The target is a flagellar basal body-associated FliL family protein from Campylobacter.

Target sequence: FHKNYFYSLDPFILNLPQVGRQKYIRCTIELELIKEISLEDFTKISPVIRDTIIQTILAKEIQEIEFSNFKLELQRELVKKINEKLGNKLIK

Starting antibody Fv, with VH and VL each numbered sequentially: VH: QVQLQESGPGLVKPSQTLSLSCTVSGGSISEGLYFWSWIRQYPGKGLEWIGYIFLSSLEDYNPSLKSRITISQHTSENQFSLKLNSVTVADTAVYYCARTEISPDKQNAFDIWGQGTMVTVSS VL: QSVLTQPPSASGSPGQSVTISCTGTSSVDLGYSYVSWYQHHPGKAPKLIISEDNRRSSGVPDRFSGSKSGNTASLTVSGLQAEDEAEYYCSSLDDDFHWVFGGGTKLTVL

Predicted complex (target, then binder):
């Protein structure tokens, strides 16, 4: 019997850095934690998680975003960076 | 100005439980996003991370010590504590408490340390 | 024993530069984890000097600098002064996100 702990972040709308053109990504992110935490505690850490996601996406060049594996590789990178920022293996 | 101070017995007999407290002053242990860690240094040797507590209930421990450690937060006393069971001479060390801050603009690092307390395990 | 490898000692004359290395082992790849550096004078608390590989902590002189290439991080102390004589530790998170420290480097100012 597996326990899964899912927590949702508010949707993201990000302006991609591109000279002469405005491009936007809208995404929704749901996090799966290895441990249950209260909604109150998740609310405390969500700004740090949200900022880490934003900074990671904004650091991407347009060519990287157009690769077919971008979504999977972004997911792997986000898990690593969020856990490193939190100093804990909390997200899977 | 946040400060950390370790307290507890300086001498513990083998097989007993070592109990230490860390008092936080100049700030609240429950405000902000902080990991509260214990770290030790064996005489003449390097530093060893023991474990931390986060959000009063999320703990993690050095695997080599995990079976013997309990770290707890005592919010009303503005303290967190270490219990280390079944001590031996190998647990003789200076014990530090330390803090790691998390924020959007900071990386985890031990930015505030206590002065350390010497614990000797001896008959 | 140490998960991060540091030379046990380093030395330099006043005004010179010294570099202390920190290399990951099989359980820690420093290419995937930030490195922090601590200065420790015996009998005192350790002091954070570098975080995020190369970010100086508040109040740390700019003669302390950090860098990282691949699995090796470096702390450079330029313009050596007598007060720089201390033990220096690198630290990072291992693959299970547990904190590890290097074995420490005793810096002697000649």
């Amino acid at each position: 019997f597996h326990k899964n702990y899912f927590y949702s972040l508010d949707p993201f709308i990000l302006n991609l850095p591109q000279v002469g053109r405005q491009k936007y990504i809208r995404c929704t992110i749901e996090l799966e934690l290895i441990k249950e935490i209260s909604l109150e505690d998740f609310t405390k850490i969500s700004p740090v998680i949200r900022d880490t996601i934003i900074q990671t996406i904004l650091a991407k060049e347009i060519q990287e975003i157009e690769f077919s594996n971008f979504k999977l590789e972004l997911q792997r990178e986000l898990v690593k960076k969020i856990n490193e920022k939190l100093g804990n293996k909390l997200i899977k | 100005q946040v400060q950390l101070q370790e307290s507890g017995p300086g001498l513990v007999k083998p097989s007993q439980t070592l109990s230490l407290s860390c008092t936080v002053s100049g700030g609240s242990i429950s405000e902000g996003l902080y990991f509260w860690s214990w770290i030790r240094q064996y005489p003449g040797k390097g530093l060893e991370w023991i474990g931390y507590i986060f959000l009063s209930s999320l703990e993690d421990y050095n695997p080599s010590l995990k079976s013997r450690i309990t770290i707890s937060q005592h919010t009303s006393e503005n303290q967190f504590s270490l219990k280390l069971n079944s001590v031996t001479v190998a647990d003789t060390a200076v014990y530090y408490c330390a803090r790691t801050e998390i924020s959007p603009d900071k990386q985890n690092a031990f930015d505030i340390w206590g002065q350390g307390t010497m614990v000797t395990v001896s008959s | 024993q140490s998960v991060l490898t540091q030379p046990p000692s380093a030395s330099g004359s006043p005004g010179q530069s010294v570099t202390i290395s920190c290399t990951g082992t099989s359980s820690v790849d420093l290419g995937y984890s930030y490195v922090s550096w601590y200065q420790h004078h015996p009998g005192k608390a350790p002091k954070l000097i570098i975080s995020e590989d190369n970010r100086r902590s508040s109040g740390v002189p700019d003669r302390f600098s950090g860098s990282k290439s691949g699995n090796t991080a470096s702390l450079t102390v330029s313009g050596l002064q007598a007060e720089d004589e201390a033990e220096y530790y690198c630290s990072s998170l291992d693959d299970d996100f547990h904190w590890v420290f290097g074995g420490g480097t005793k810096l002697t100012v000649l």

All structures and effects on binding here are computed, and none has been tested at the bench.

## Variant 1: VH L33I, S103T

Note on VH L33I with S103T: predicted binding stays put. In CDR-H1, isoleucine lies against target K44 and I45 just as leucine does. In CDR-H3, threonine keeps the hydrogen bond to target K85, which runs through the backbone. VH F54 loses target I45 while other contacts form, and the starting design remains the template.

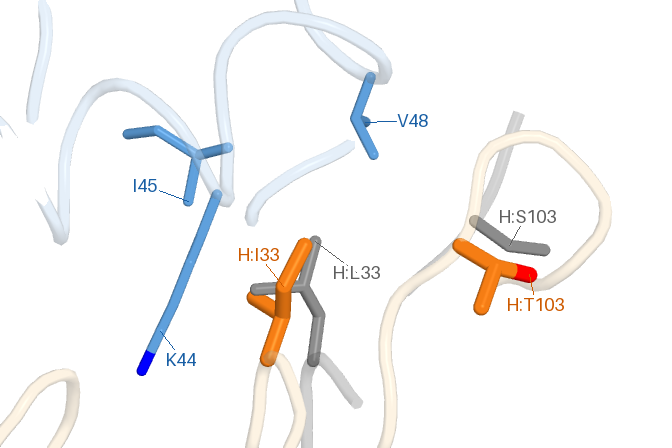
VH L33I and S103T near target K44, I45 and V48, with old side chains gray, new ones orange and target residues blue. The close-ups each come from a single predicted structure, whose polar contacts are dashed; the text follows the consensus of the predictions, so the two can differ.

## Variant 2: VH E59D

The VH E59D change seems to do nothing for predicted binding. This CDR-H2 residue keeps its backbone hydrogen bond to target K35, and the shorter acid adds a salt bridge to the same lysine. The cost of stripping water from the charges may cancel their attraction.

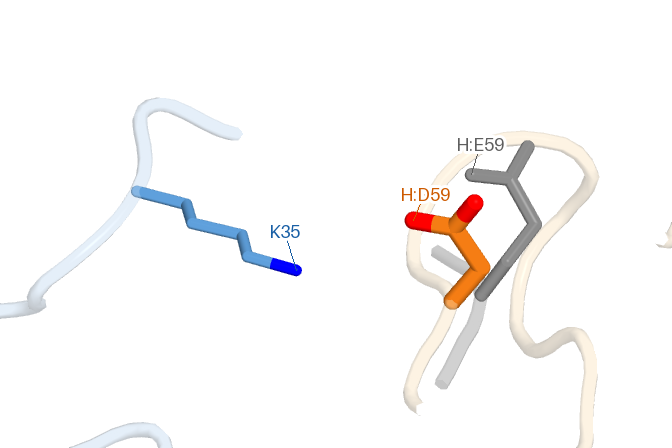
VH E59D beside target K35.

## Variant 3: VL Y32D

Given VL Y32D, the binder is expected to bind no differently. The CDR-L1 tyrosine rests against target K80, and aspartate replaces that packing with a salt bridge, apparently an even trade. Elsewhere, VH S57 gains a backbone hydrogen bond to target K35 while VH S103 loses its bond to target K85.

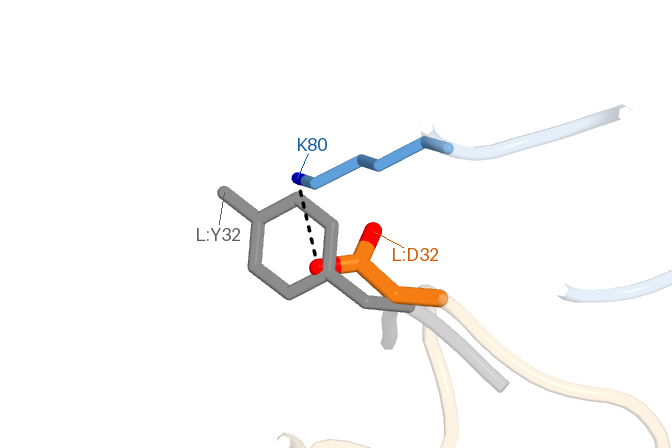
VL Y32D beside target K80.

## Variant 4: VH P104G, VL F97Y

Note on VH P104G with VL F97Y: predicted binding goes down. In the template, the CDR-H3 proline sits against target V48 and D51, and the CDR-L3 phenylalanine covers target N83, E84, N88 and K89. The variant cannot be placed reliably, so there are no new contacts to read. Glycine could cost packing and loosen the loop, but this pair alone cannot assign blame. Neither mutation is kept.

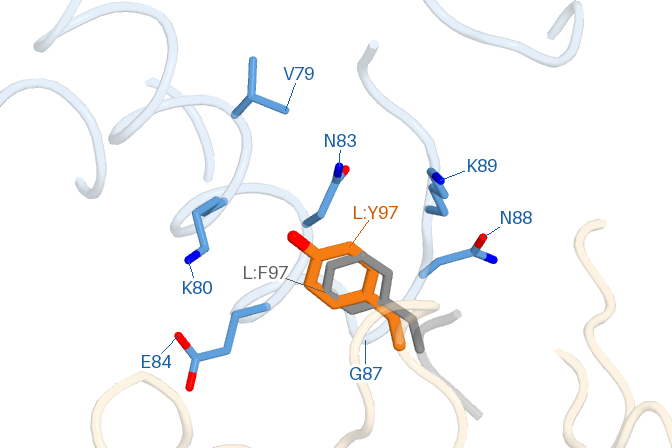
VL F97Y among target N83, E84, N88 and K89.

## Variant 5: VH S30P, L58E

The VH S30P and L58E changes seem to hurt modeled binding. Beforehand, VH S30 only grazes target K44, while VH L58 leans on the target loop at K35 and I37. Afterward, the model offers no trustworthy arrangement. A carboxylate may suit the nonpolar isoleucine poorly, or proline may distort CDR-H1. The template stands.

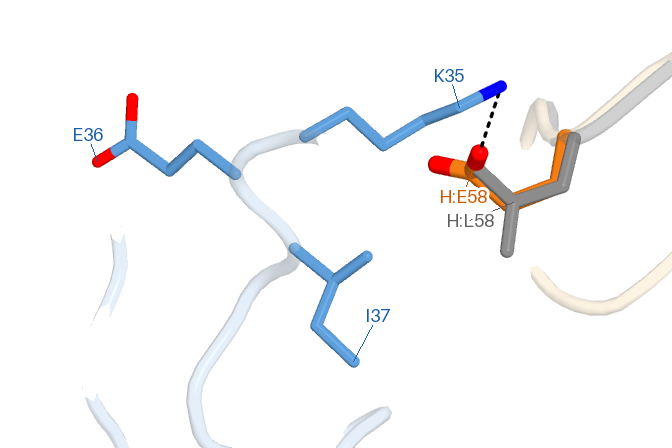
VH L58E near target K35, E36 and I37.

## Variant 6: VH L58I, P104R

With VH L58I and P104R, the binder is predicted to bind about as well as before. VH I58 holds target I37 but lets go of K35. VH R104 forms a salt bridge with target D51 and packs against it, but gives up the proline's contact with target V48. The new charge pair may simply offset the lost packing, and the template is unchanged.

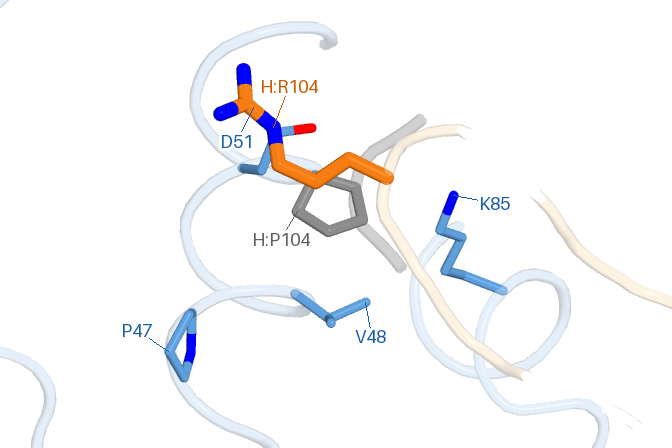
VH P104R near target P47, V48, D51 and K85.

## Variant 7: VL Y32D, Y34P

Note on VL Y32D with Y34P: computed binding holds level. The aspartate again pairs with target K80. Proline, which has no amide hydrogen, loses the backbone hydrogen bond from VL 34 to target E84 and makes no lasting contact. That bond looks dispensable, although a new backbone bond between VH P104 and target K85 may compensate.

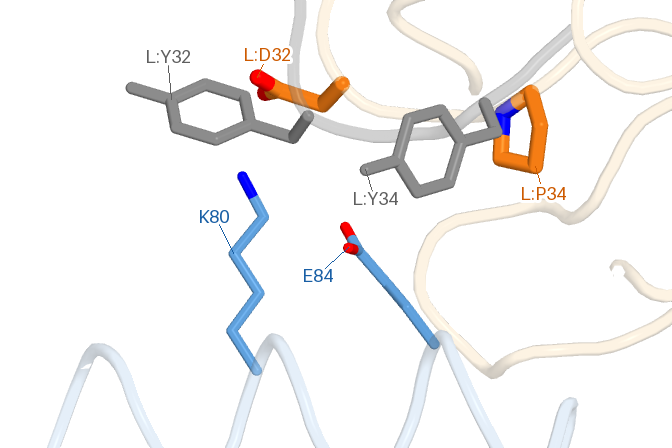
VL Y32D and Y34P near target K80 and E84.

## Variant 8: VH P104E

The VH P104E change seems to weaken predicted binding and is dropped. As a lone mutation, it identifies the position responsible. The proline's packing on target V48 and D51 gives way to a complex too uncertain to interpret. Repulsion from D51 is a reasonable inference, since arginine, also long but oppositely charged, is tolerated in variant 6.

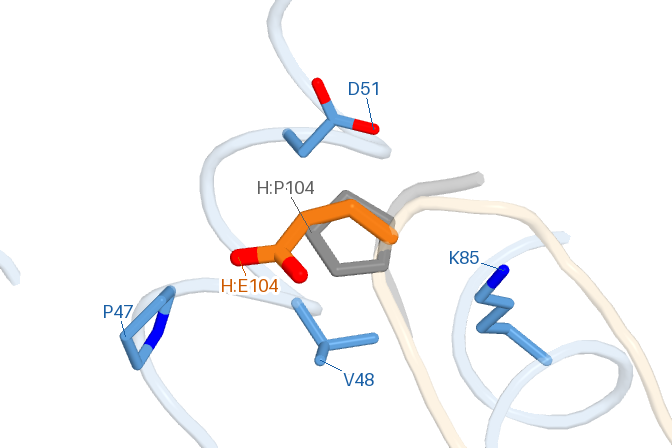
VH P104E near target P47, V48, D51 and K85.

## Variant 9: VH K106S, VL F97Y

If the binder is given VH K106S and VL F97Y, it is expected to bind much the same. Tyrosine covers the same target residues as phenylalanine. Serine only brushes target K85, and the hydrogen bonds to that residue from VH 106 and VH N108 disappear without evident cost. Tolerance of tyrosine here points to VH P104G as the likelier problem in variant 4.

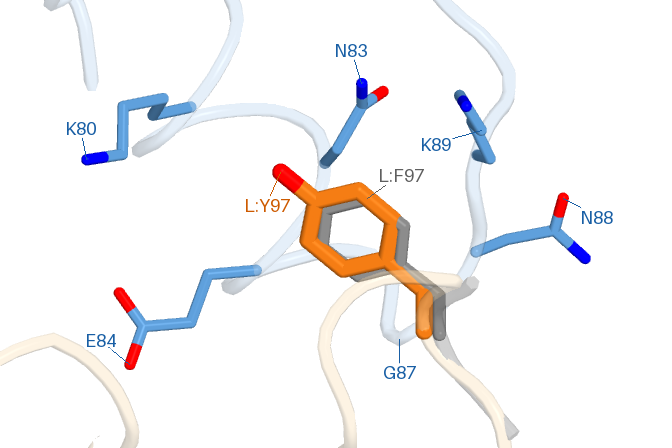
VL F97Y among target N83, E84, N88 and K89.

## Variant 10: VH N108P, VL S33K

Note on VH N108P with VL S33K: predicted binding does not move. Proline exchanges the asparagine's hydrogen bond to the target K85 backbone for packing on that residue. VL S33 has only a glancing contact with target E84, and lysine finds no stable partner despite the nearby acid. The starting design is still the template.

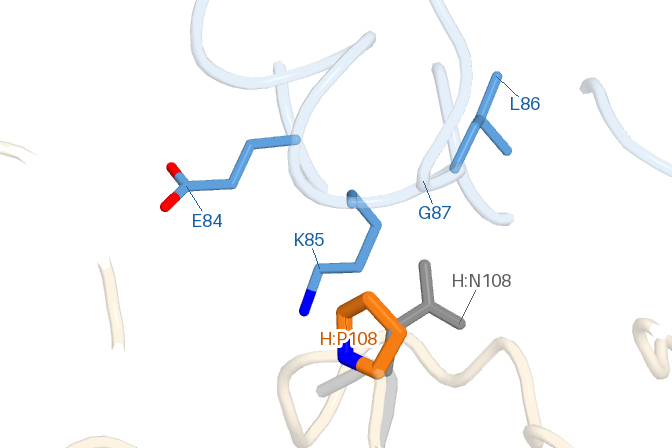
VH N108P near target E84, K85, L86 and G87.

## Variant 11: VH F35L, P104R

Together, VH F35L and P104R seem to help predicted binding, and this variant becomes the template. In CDR-H1, phenylalanine contacts target L86 and N88, whereas the smaller leucine contacts G87 and N88. VL L93 also reaches target E84.

This time the arginine preserves packing on both target V48 and D51 and adds a backbone hydrogen bond to target K85, with no salt bridge. Its long aliphatic stem may therefore matter as much as its charge. Less bulk at VH 35 could let the Fv settle differently, but neither mutation is tested alone.

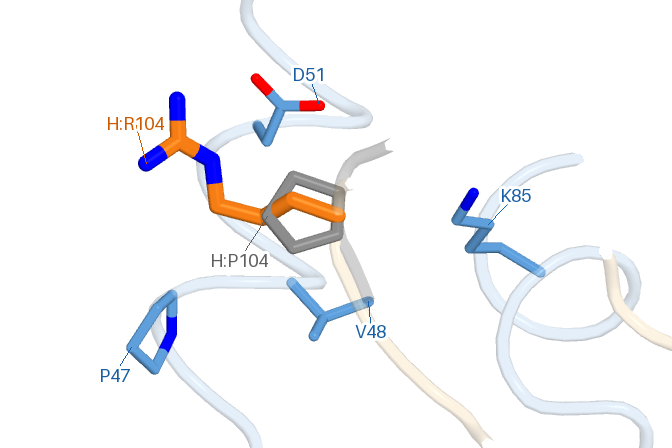
VH P104R near target P47, V48, D51 and K85.

## Variant 12: VL F97Y

Given VL F97Y alone, the new template is expected to bind no differently. Tyrosine retains target N83, N88 and K89 but loses the contact that phenylalanine now makes with target K80. The shared aromatic ring probably does the work, so phenylalanine stays.

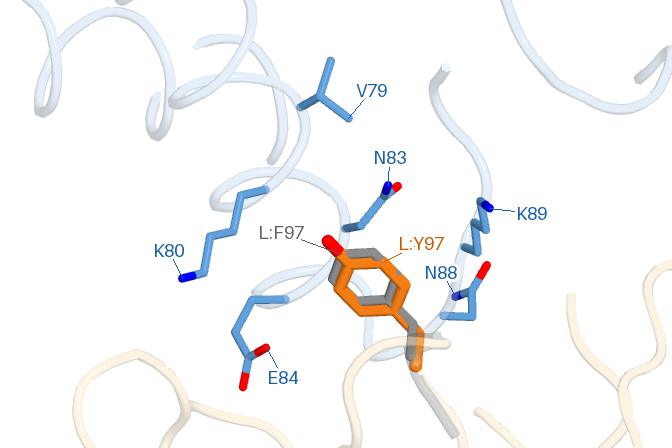
VL F97Y among target K80, N83, N88 and K89.

## Variant 13: VH Y52S, Q107M

Note on VH Y52S with Q107M: predicted binding goes up, and both are carried forward. The CDR-H2 tyrosine lies against target N88, while serine makes no persistent contact. In CDR-H3, a disengaged glutamine becomes a methionine that just skims target E84. These contacts do not explain the gain, and relief of crowding near target N88 is only a guess.

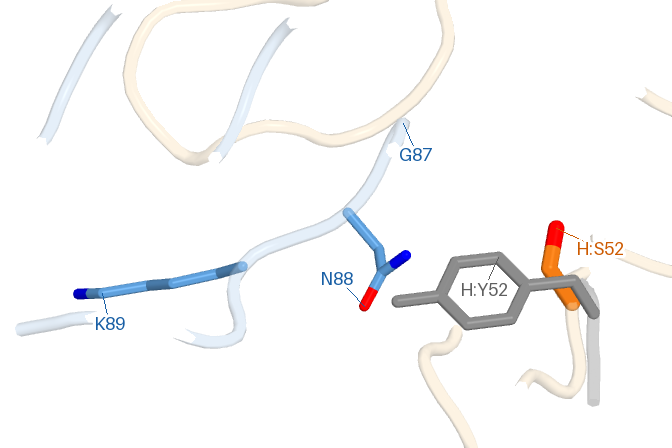
VH Y52S near target G87, N88 and K89.

## Variant 14: VH N108P

The VH N108P change seems to improve modeled binding and joins the template. Asparagine hydrogen-bonds to the backbone of target E84 and K85, whereas proline fits against K85 and G87, where the helix runs into a loop. The gain comes even though VL Y32 stops packing on target K80 and VL Y34 loses its backbone bond to target E84.

Proline may stiffen CDR-H3 in a suitable shape. It brings no predicted gain in variant 10, so either VL S33K masks the benefit there or the benefit depends on the mutations adopted since.

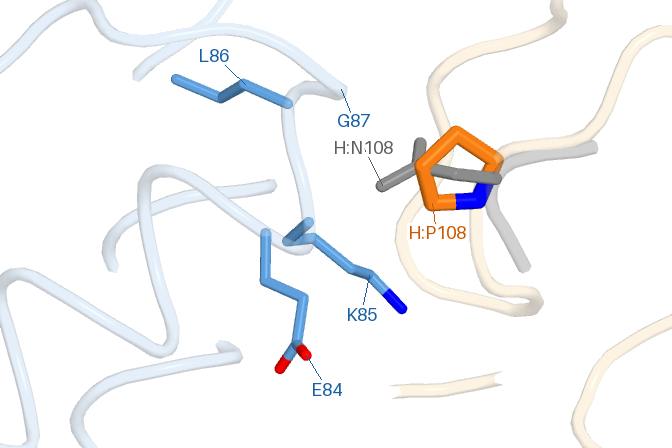
VH N108P near target E84, K85, L86 and G87.

## Variant 15: VL Y32D

If this template is given VL Y32D, it is predicted to bind about the same, and the mutation is not kept. Both residues make a backbone hydrogen bond with target K80, which plausibly leaves the side chain little to contribute.

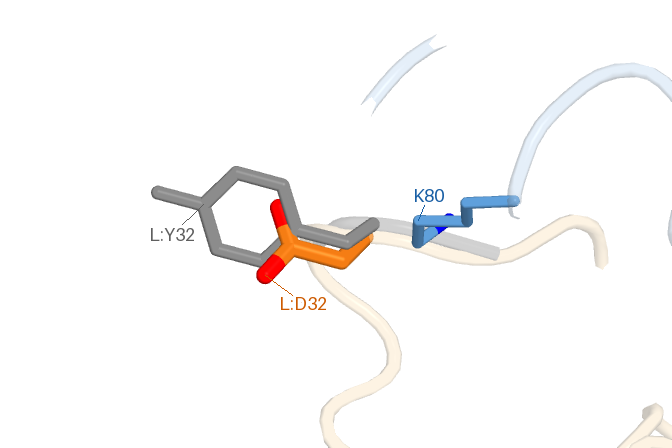
VL Y32D beside target K80.

## The resulting design

The best design is variant 14, carrying VH F35L, Y52S, P104R, Q107M and N108P with VL unchanged. Its predicted binding is far better than that of the starting design, though the modeled interface is only moderately certain.

Final sequence: VH: QVQLQESGPGLVKPSQTLSLSCTVSGGSISEGLYLWSWIRQYPGKGLEWIGSIFLSSLEDYNPSLKSRITISQHTSENQFSLKLNSVTVADTAVYYCARTEISRDKMPAFDIWGQGTMVTVSS VL: QSVLTQPPSASGSPGQSVTISCTGTSSVDLGYSYVSWYQHHPGKAPKLIISEDNRRSSGVPDRFSGSKSGNTASLTVSGLQAEDEAEYYCSSLDDDFHWVFGGGTKLTVL

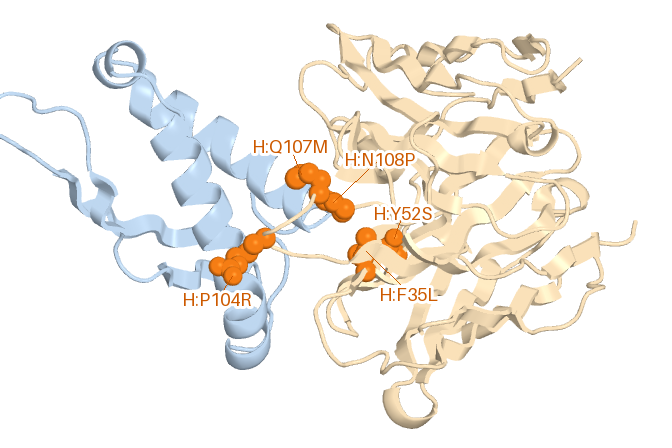
The final complex, with the target pale blue, the binder pale orange and the mutated side chains as orange spheres.

## What this target wants

The predictions favor close packing around target E84 to N88. VH M107 and P108 supply nonpolar side chains there, joined by VH L35 and I102 and VL L93 and W99, while VH S103, R104 and K106 hold target K85 through backbone hydrogen bonds. Phenylalanine or tyrosine serves at VL 97. Smaller residues at VH 35 and 52 are favored, though each is seen only alongside another mutation.

At VH 104, the models favor a side chain that packs on target V48 and D51, with arginine in the best design. Hydrophobic VH L33, F54 and L55 cover target I45, and VH L58 covers target I37.

The predictions argue against glutamate at VH 104, probably glycine there too, and the combination of VH S30P with L58E. New salt bridges to target K35 or K80 bring no computed benefit, so shape and packing look more promising than charge pairing with those lysines.